Side-chain changes in an antibody Fv modelled against rat cystatin-12

The site on rat cystatin-12 poses a problem of mixed chemistry: its β-strands display arginines and lysines alongside acidic, hydroxyl and hydrophobic groups. A binder must cover the nonpolar surface without burying charges unpaired.

Target sequence: KFIEIDKNEEEFAMSMEHVLFHFNENQNDDFAYKFLRVRRSLRKKYTQKYLVDLEMGRTLCGKYDEDIDNCPLQEGPGEKKVRCTYIVETRVWVTEFTILNSTCVQT

Starting Fv: VH: QVQLVQSGAEVKKPGASVKVSCKASGYTFTNVEINWVRQAPGQGLEWMGWIFLEFGITDYAQKVQGRVTMTADTSTSTAYMDLRSLRSDDTAVYYCARTIFTVRGPIMDVWGQGTTVTVSS VL: DIVMTQTPLSLSVTPGQPASISCKSSQSLVEYFGVNALYWYLQKPGQPPQLLIYEASNRYSGVPDRFSGSGSGTDFTLKISRVEAEDVGIYYCMQELHGRITFGQGTKVEIK

Predicted starting complex, target first:
């Protein structure tokens, strides 16, 4: 039903960026998070629905700082990781993303 | 106490199907993954697939793709692995194992006791 | 699929002596800024596997400190500083980098 796809496919990559943006906008932490790993990259066969399973890590930068990608991760006592799974419907031709389902686990 | 208790041993003929159950106790059955791993006599461990209970999403190892179905019943806290069109090389001990997510990522920490499936003519 | 290759496949160790097991993956087990998705399991005779080491170097709860894991990328090592009788069994490395699990062939550790 869901099949493995290359995480570098354009539609999946755009879905990843959207869910990271969405996570940072909606979480209560003052610090921004960035990608640590893409655990699973799946697409529902014959659809534009993607399963995005990823880990994100807390950086030293705030949510509203520029260039979060170049911001160092917090280590030691400030280390925090989040694992989330999203089901995203992605319509690349109109640059629209709809998060249909999500679940996140923090420790 | 976190436990996975599996159904009893099965003896099957080639071409039949087997359904192994894995009942969880001592933790919430949602928001976890159940993996199925088998081990043929005298051989190593072979992953068969996983089910993510929250969304009911599955992924299967290529070797068993098309012959396996993994399901779960949250009301009974039980996961199932159904393997069809059995062959003699499906003779193995079948394990279920849960994956939980920690600050450092997933760990597959609790395993069932194993279910022996023997396929012979 | 990511191929995991263990060496040696069998080890016979005098009690109290060290043991070392190598595990090599066909591709790197770390991506972006993540940690190595490499795990070590011990399967004692007649038992299901039990987790020893997660993410290459972290001991699981209750695992004695004589067990240590190291390595990164494609090359990993499990060391037992002083082998005891209870350490007998088959050791497996496992990867789960992209959710599709593969195991090494196993290394049987015996006391001589």

All structures and binding effects described here are computed by a predictive model, and none is measured. Binder residues are marked HC (heavy chain) or LC (light chain), and unmarked residues belong to the target. Numbering is sequential along each chain. Each candidate is made from and compared with the reference, the best design so far.

1. HC E33D/I100P with LC H98N. HC Glu33 forms salt bridges with Arg39, Arg40 and Arg83 but lies near Asp53; HC Ile100 has no steady contact, and LC His98 grazes the target. The predicted gain is large, and this candidate becomes the reference. The pose shifts, HC Asp33 pairs with Arg40 alone, and LC Asn98 remains peripheral. The shorter acid may ease repulsion from Asp53, and HC Pro100 may stiffen CDR-H3, but their contributions cannot be separated.

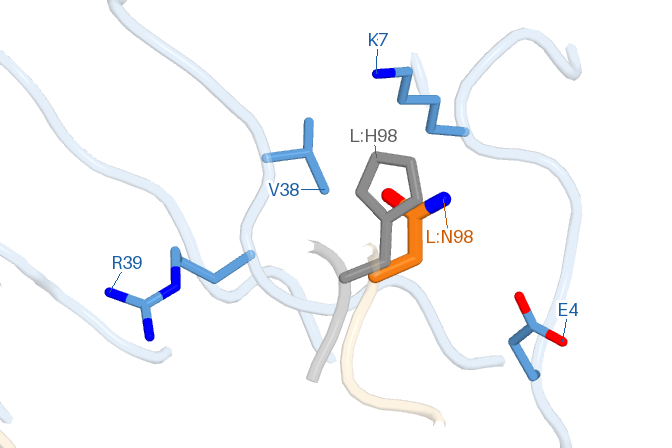
LC H98N near Glu4, Lys7, Val38 and Arg39, with the old side chain gray, the new one orange and target residues blue. In every panel, a dashed line is a polar contact in that particular model; the discussion ignores those that don't recur across predictions.

2. HC R104Y with LC Y32S. HC Arg104 has no steady partner, while LC Tyr32 in CDR-L1 rests against Leu36, Arg37 and Lys81. The candidate underperforms in silico. HC Tyr104 hydrogen-bonds to Lys81, but LC Ser32 reaches only Leu36, so lost aromatic coverage may outweigh the additions.

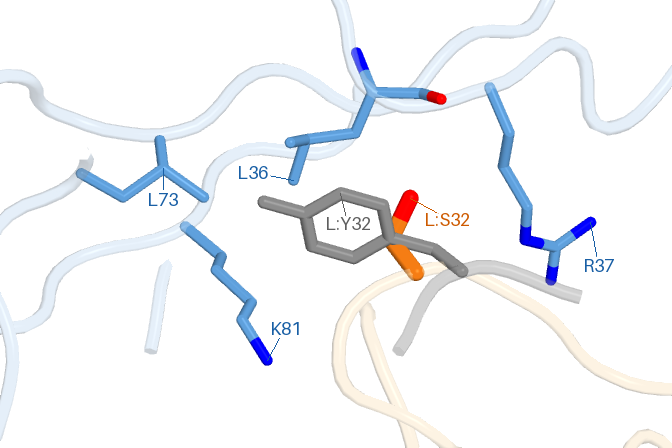
LC Y32S beside Leu36, Arg37, Leu73 and Lys81.

3. HC F52L/V103P. HC Phe52 in CDR-H2 covers Thr85 and Thr103. HC Val103 in CDR-H3 contacts Glu55, Lys81, Val82 and Val105 through Thr107, and its backbone hydrogen-bonds to Arg39. The predicted effect is negative. The leucine only skims the surface, and the proline loses the Arg39 bond; either could account for the decline.

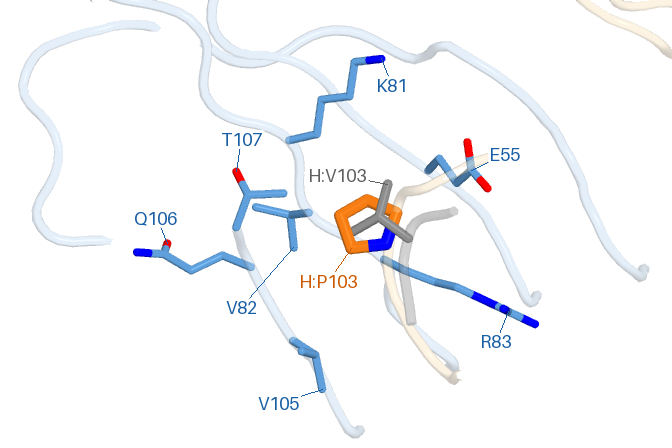
HC V103P among Lys81, Val82, Arg83 and Thr107.

4. HC D33Y with LC R100N. HC Asp33 in CDR-H1 pairs with Arg40, and LC Arg100 in CDR-L3 with Glu4. This candidate is inferior by the score. The tyrosine hydrogen-bonds to Arg40 and Asp53, and the asparagine to Glu4, suggesting that neutral bonds do not fully replace the two salt bridges.

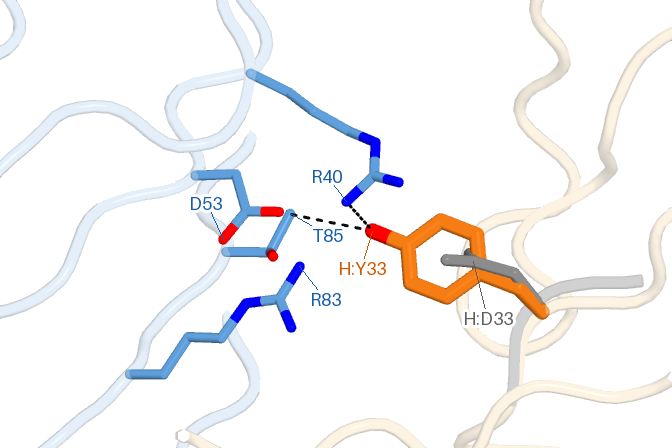
HC D33Y with Arg40, Asp53, Arg83 and Thr85.

5. HC F101Y/V103L. HC Phe101 in CDR-H3 lies across Arg83, Cys84, Thr85, Thr103 and Val105, while HC Val103 meets Lys81, Val82 and the target's C-terminal end. A predicted loss follows. The tyrosine adds hydrogen bonds to Thr85, and the leucine keeps most of the valine's contacts. Elsewhere, HC Asp59 leaves Leu42 and LC Tyr32 leaves Lys81, perhaps because the bulkier loop seats differently.

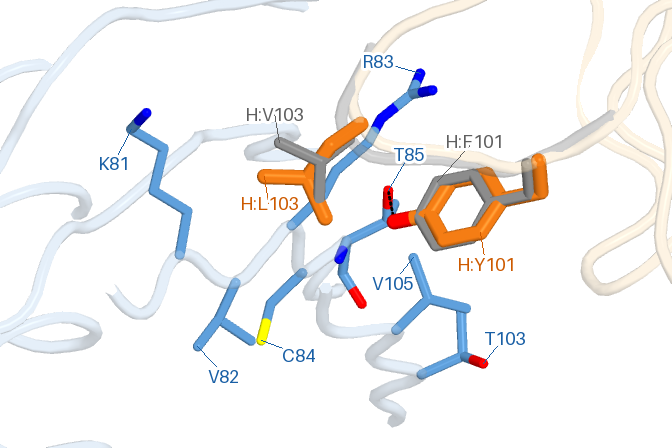
HC F101Y/V103L against Lys81 through Thr85, Thr103 and Val105.

6. HC N31F/V103S with LC Y32M. HC Asn31 brushes Thr103 and Val105, whereas HC Val103 and LC Tyr32 pack broadly, both reaching Lys81. The candidate underperforms in silico. In a shifted pose, the phenylalanine meets Val105, the serine makes little contact, and the methionine moves to Lys7, Phe12 and Val38. Losing the valine's nonpolar packing plausibly contributes.

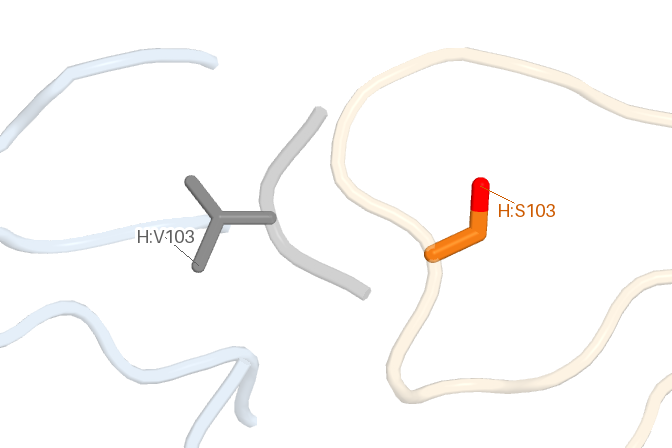
HC V103S, with the old binder superposed on the new pose.

7. HC F101D/R104Y. HC Phe101 spans the strands bearing Thr85 and Thr103, and HC Arg104 lacks a steady contact. The predicted loss is large, and the Fv cannot be placed reliably. Since HC R104Y allows a defined complex in candidate 2, replacing the ring with a small, charged group is the likelier cause.

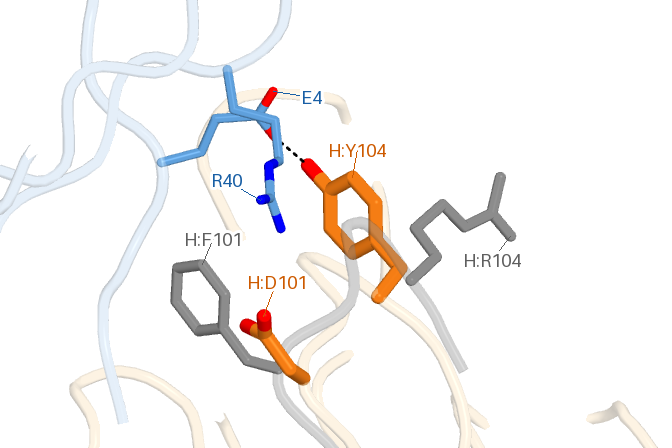
HC F101D/R104Y with Glu4 and Arg40, the old binder superposed on the new pose.

8. HC D33E/E54N/V103T. HC Asp33 pairs with Arg40, HC Glu54 rests on Thr103, and HC Val103 packs by the target's C-terminal end. The result is far inferior by the score. HC Glu33 adds a bridge to Arg83 but approaches Asp53, HC Asn54 bonds to Thr103, and HC Thr103 bonds to Thr107 while losing Arg39. Charge repulsion and a more polar CDR-H3 may both be costly.

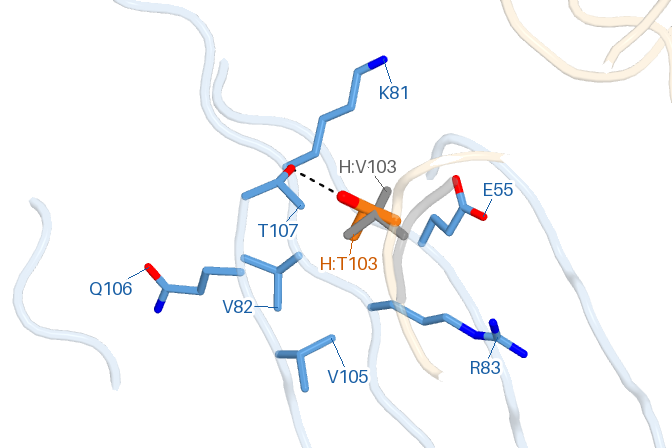
HC V103T near Glu55, Lys81, Val82 and Thr107.

9. HC I57V/F101Y. HC Ile57 in CDR-H2 touches Phe2, Leu51 and Ile87, and HC Phe101 covers the patch around Thr85. The candidate slightly outperforms the reference in silico and replaces it. The valine keeps Phe2 and Leu51, and the tyrosine bonds to the Thr85 side chain and backbone. Those bonds also form in candidate 5, so they do not ensure a gain.

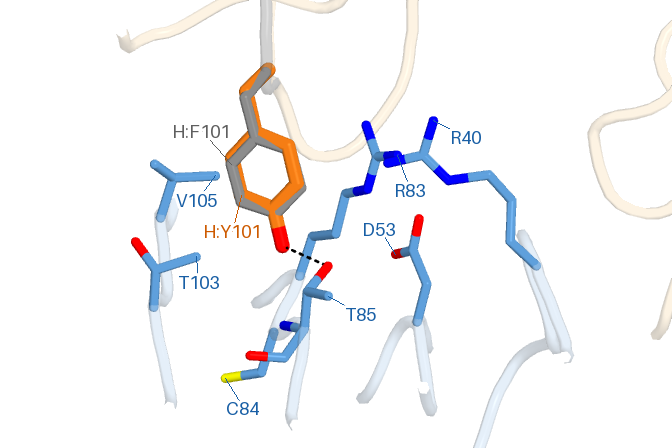
HC F101Y with Arg83, Thr85, Thr103 and Val105.

10. HC Y101F/T102E/R104Y. HC Tyr101 bonds to Thr85, the HC Thr102 backbone bonds to Arg83, and HC Arg104 grazes Glu55. The predicted effect is strongly negative, with no dependable binding geometry. The other two new residues have appeared in defined complexes, which points tentatively to HC Glu102 disturbing the loop.

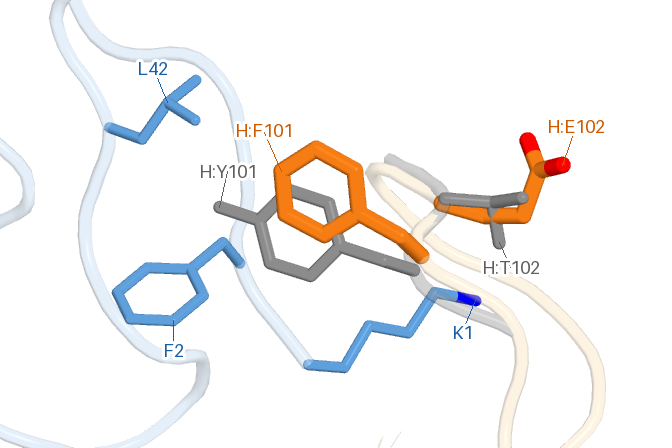
HC Y101F/T102E with Lys1, Phe2 and Leu42, the old binder superposed on the new pose.

11. HC Y101F with LC E96D. HC Tyr101 bonds to Thr85, and LC Glu96 in CDR-L3 lightly touches Arg39. There is a slight predicted gain, and both changes enter the reference. The phenylalanine covers Arg83, Thr85, Thr103 and Val105, and the aspartate brushes Arg37. The hydroxyl appears dispensable, but the contacts do not explain the improvement.

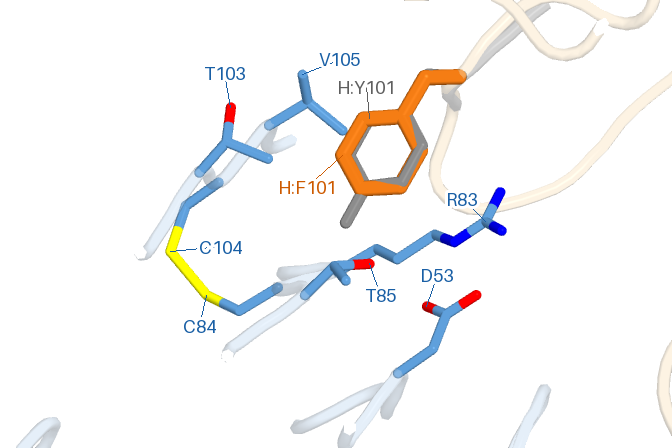
HC Y101F over Arg83, Thr85, Thr103 and Val105.

12. HC D33E with LC F33Y. HC Asp33 pairs with Arg40, and LC Phe33 in CDR-L1 touches Leu73. The candidate is inferior by the score. The tyrosine adds Leu36, while the glutamate again gains Arg83 and nears Asp53. This repeats the pattern of candidate 8, consistent with the longer acid reaching into repulsion.

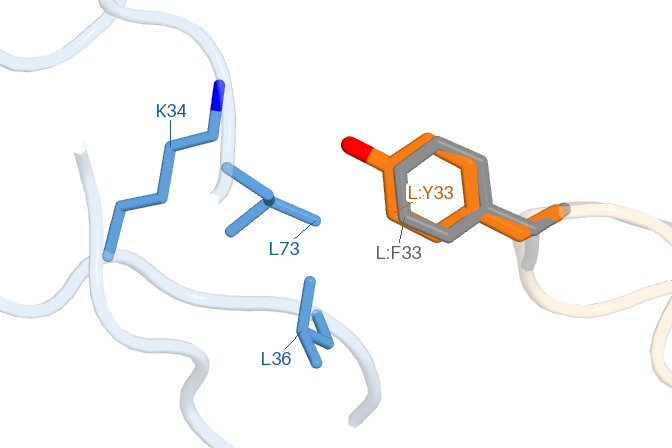
LC F33Y beside Lys34, Leu36 and Leu73.

13. HC W50E/F55S. In CDR-H2, HC Trp50 lies against Arg40 and Leu42, and HC Phe55 covers Thr85, Ile87 and Asn101 through Thr103. The candidate underperforms severely in silico, and its placement is uncertain. Removing two large rings probably takes away packing that polar groups cannot supply.

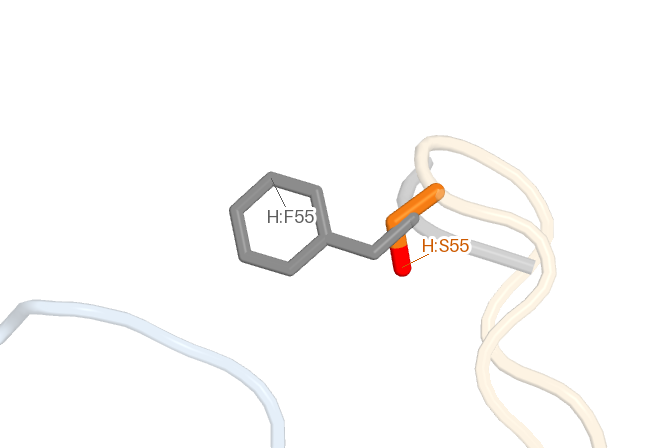
HC F55S, with the old binder superposed on the new pose.

14. HC T102Y with LC E31W/R100G. HC Thr102 bonds through its backbone to Arg83, LC Glu31 pairs with Arg37 near Glu55, and LC Arg100 contacts Glu4. A large predicted loss results, without a trustworthy pose. Added bulk or the removal of two complementary charges could be responsible.

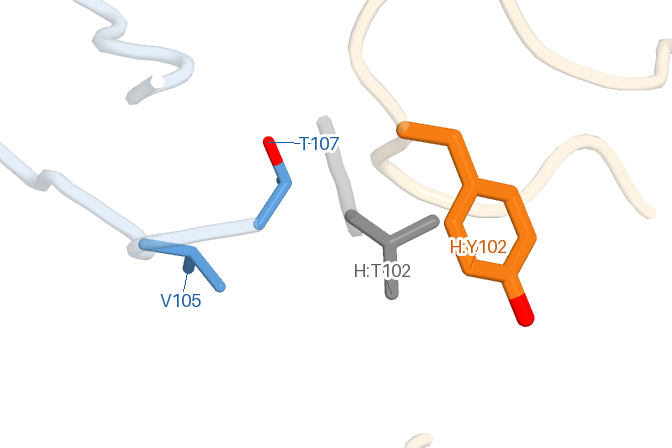
HC T102Y near Val105 and Thr107.

15. HC F29S/F55Y/P100I. HC Phe29 has no steady target contact, HC Phe55 covers the patch around Ile87, and HC Pro100 grazes Arg83. This candidate is far inferior by the score, and no reliable complex emerges. Altered loop shapes or a buried hydroxyl are possible causes, though no contacts are available to distinguish them.

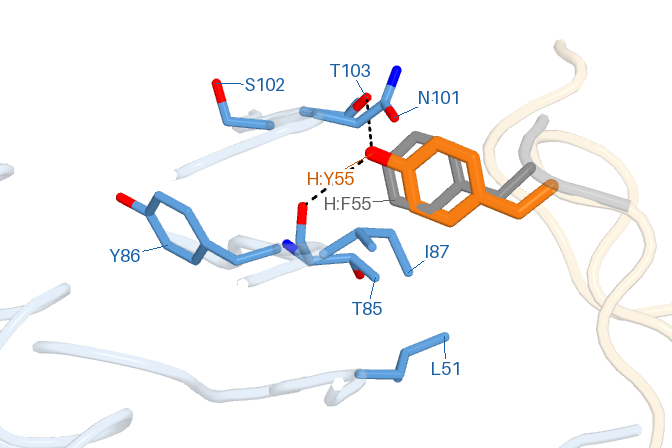
HC F55Y with Leu51, Thr85, Ile87 and Asn101 through Thr103.

16. HC P100F with LC Y32W. HC Pro100 skims Arg83, while LC Tyr32 contacts Leu36, Arg37 and Lys81 and bonds to Glu55. The predicted effect is strongly negative. HC Phe100 finds no steady partner, and neighboring HC Phe101 loses Thr85 and Thr103, suggesting a distorted CDR-H3. The tryptophan gains Phe35 but gives up Lys81 and Glu55.

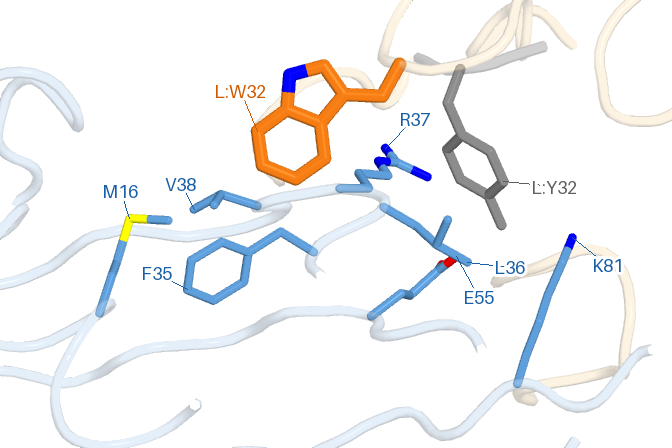
LC Y32W among Phe35, Leu36, Arg37, Glu55 and Lys81.

17. HC F52Q with LC L97Y/R100N. HC Phe52 covers Thr85 and Thr103, the LC Leu97 backbone bonds to Arg37, and LC Arg100 touches Glu4. The predicted loss is large. The glutamine scarcely reaches Thr85, the tyrosine trades Arg37 for Lys7, and the asparagine stays on Glu4. The bridge from HC Asp33 to Arg40 also disappears, so several weakened anchors probably share the cost.

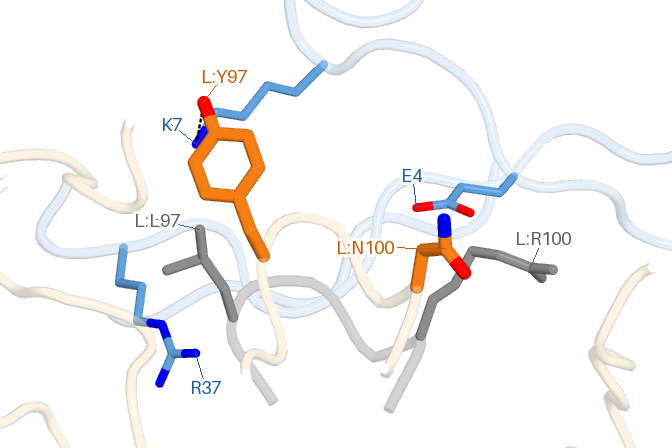
LC L97Y/R100N with Glu4, Lys7 and Arg37.

Candidate 11 is the best design overall. It carries HC E33D/I57V/I100P and LC E96D/H98N, far outperforms the starting Fv in silico, and has a confidently predicted interface.

Final Fv: VH: QVQLVQSGAEVKKPGASVKVSCKASGYTFTNVDINWVRQAPGQGLEWMGWIFLEFGVTDYAQKVQGRVTMTADTSTSTAYMDLRSLRSDDTAVYYCARTPFTVRGPIMDVWGQGTTVTVSS VL: DIVMTQTPLSLSVTPGQPASISCKSSQSLVEYFGVNALYWYLQKPGQPPQLLIYEASNRYSGVPDRFSGSGSGTDFTLKISRVEAEDVGIYYCMQDLNGRITFGQGTKVEIK

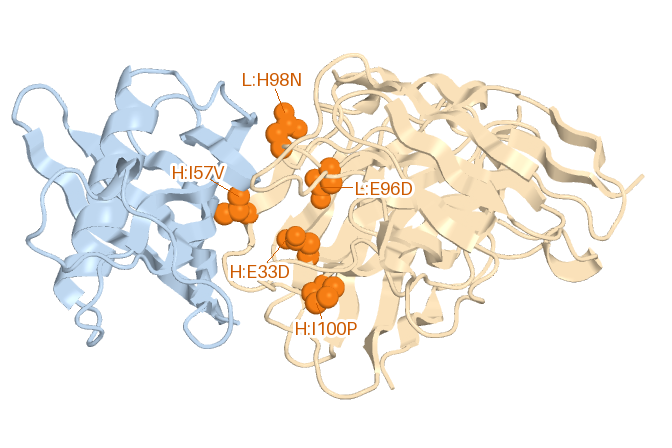
The final complex, with the target pale blue, the binder pale orange and side chains that differ from the start as orange spheres.

The predictions favor aromatic coverage of this target's strands: HC Trp50 on Arg40 and Leu42, HC Phe52, HC Phe55 and HC Phe101 around Thr85 and Thr103, and LC Tyr32 on Leu36, Arg37 and Lys81. Tyrosine also serves at HC position 101. In CDR-H3 they favor HC Pro100, HC Thr102 and the compact, nonpolar HC Val103. The preferred charges are a short acid at HC position 33 for Arg40, LC Glu31 for Arg37 and LC Arg100 beside Glu4. Because changes come in groups, each preference is an inference. The predictions discourage exchanging interface rings for small or polar groups, extending an acid toward Asp53, crowding CDR-H3, and giving up packing or salt bridges for extra hydrogen bonds.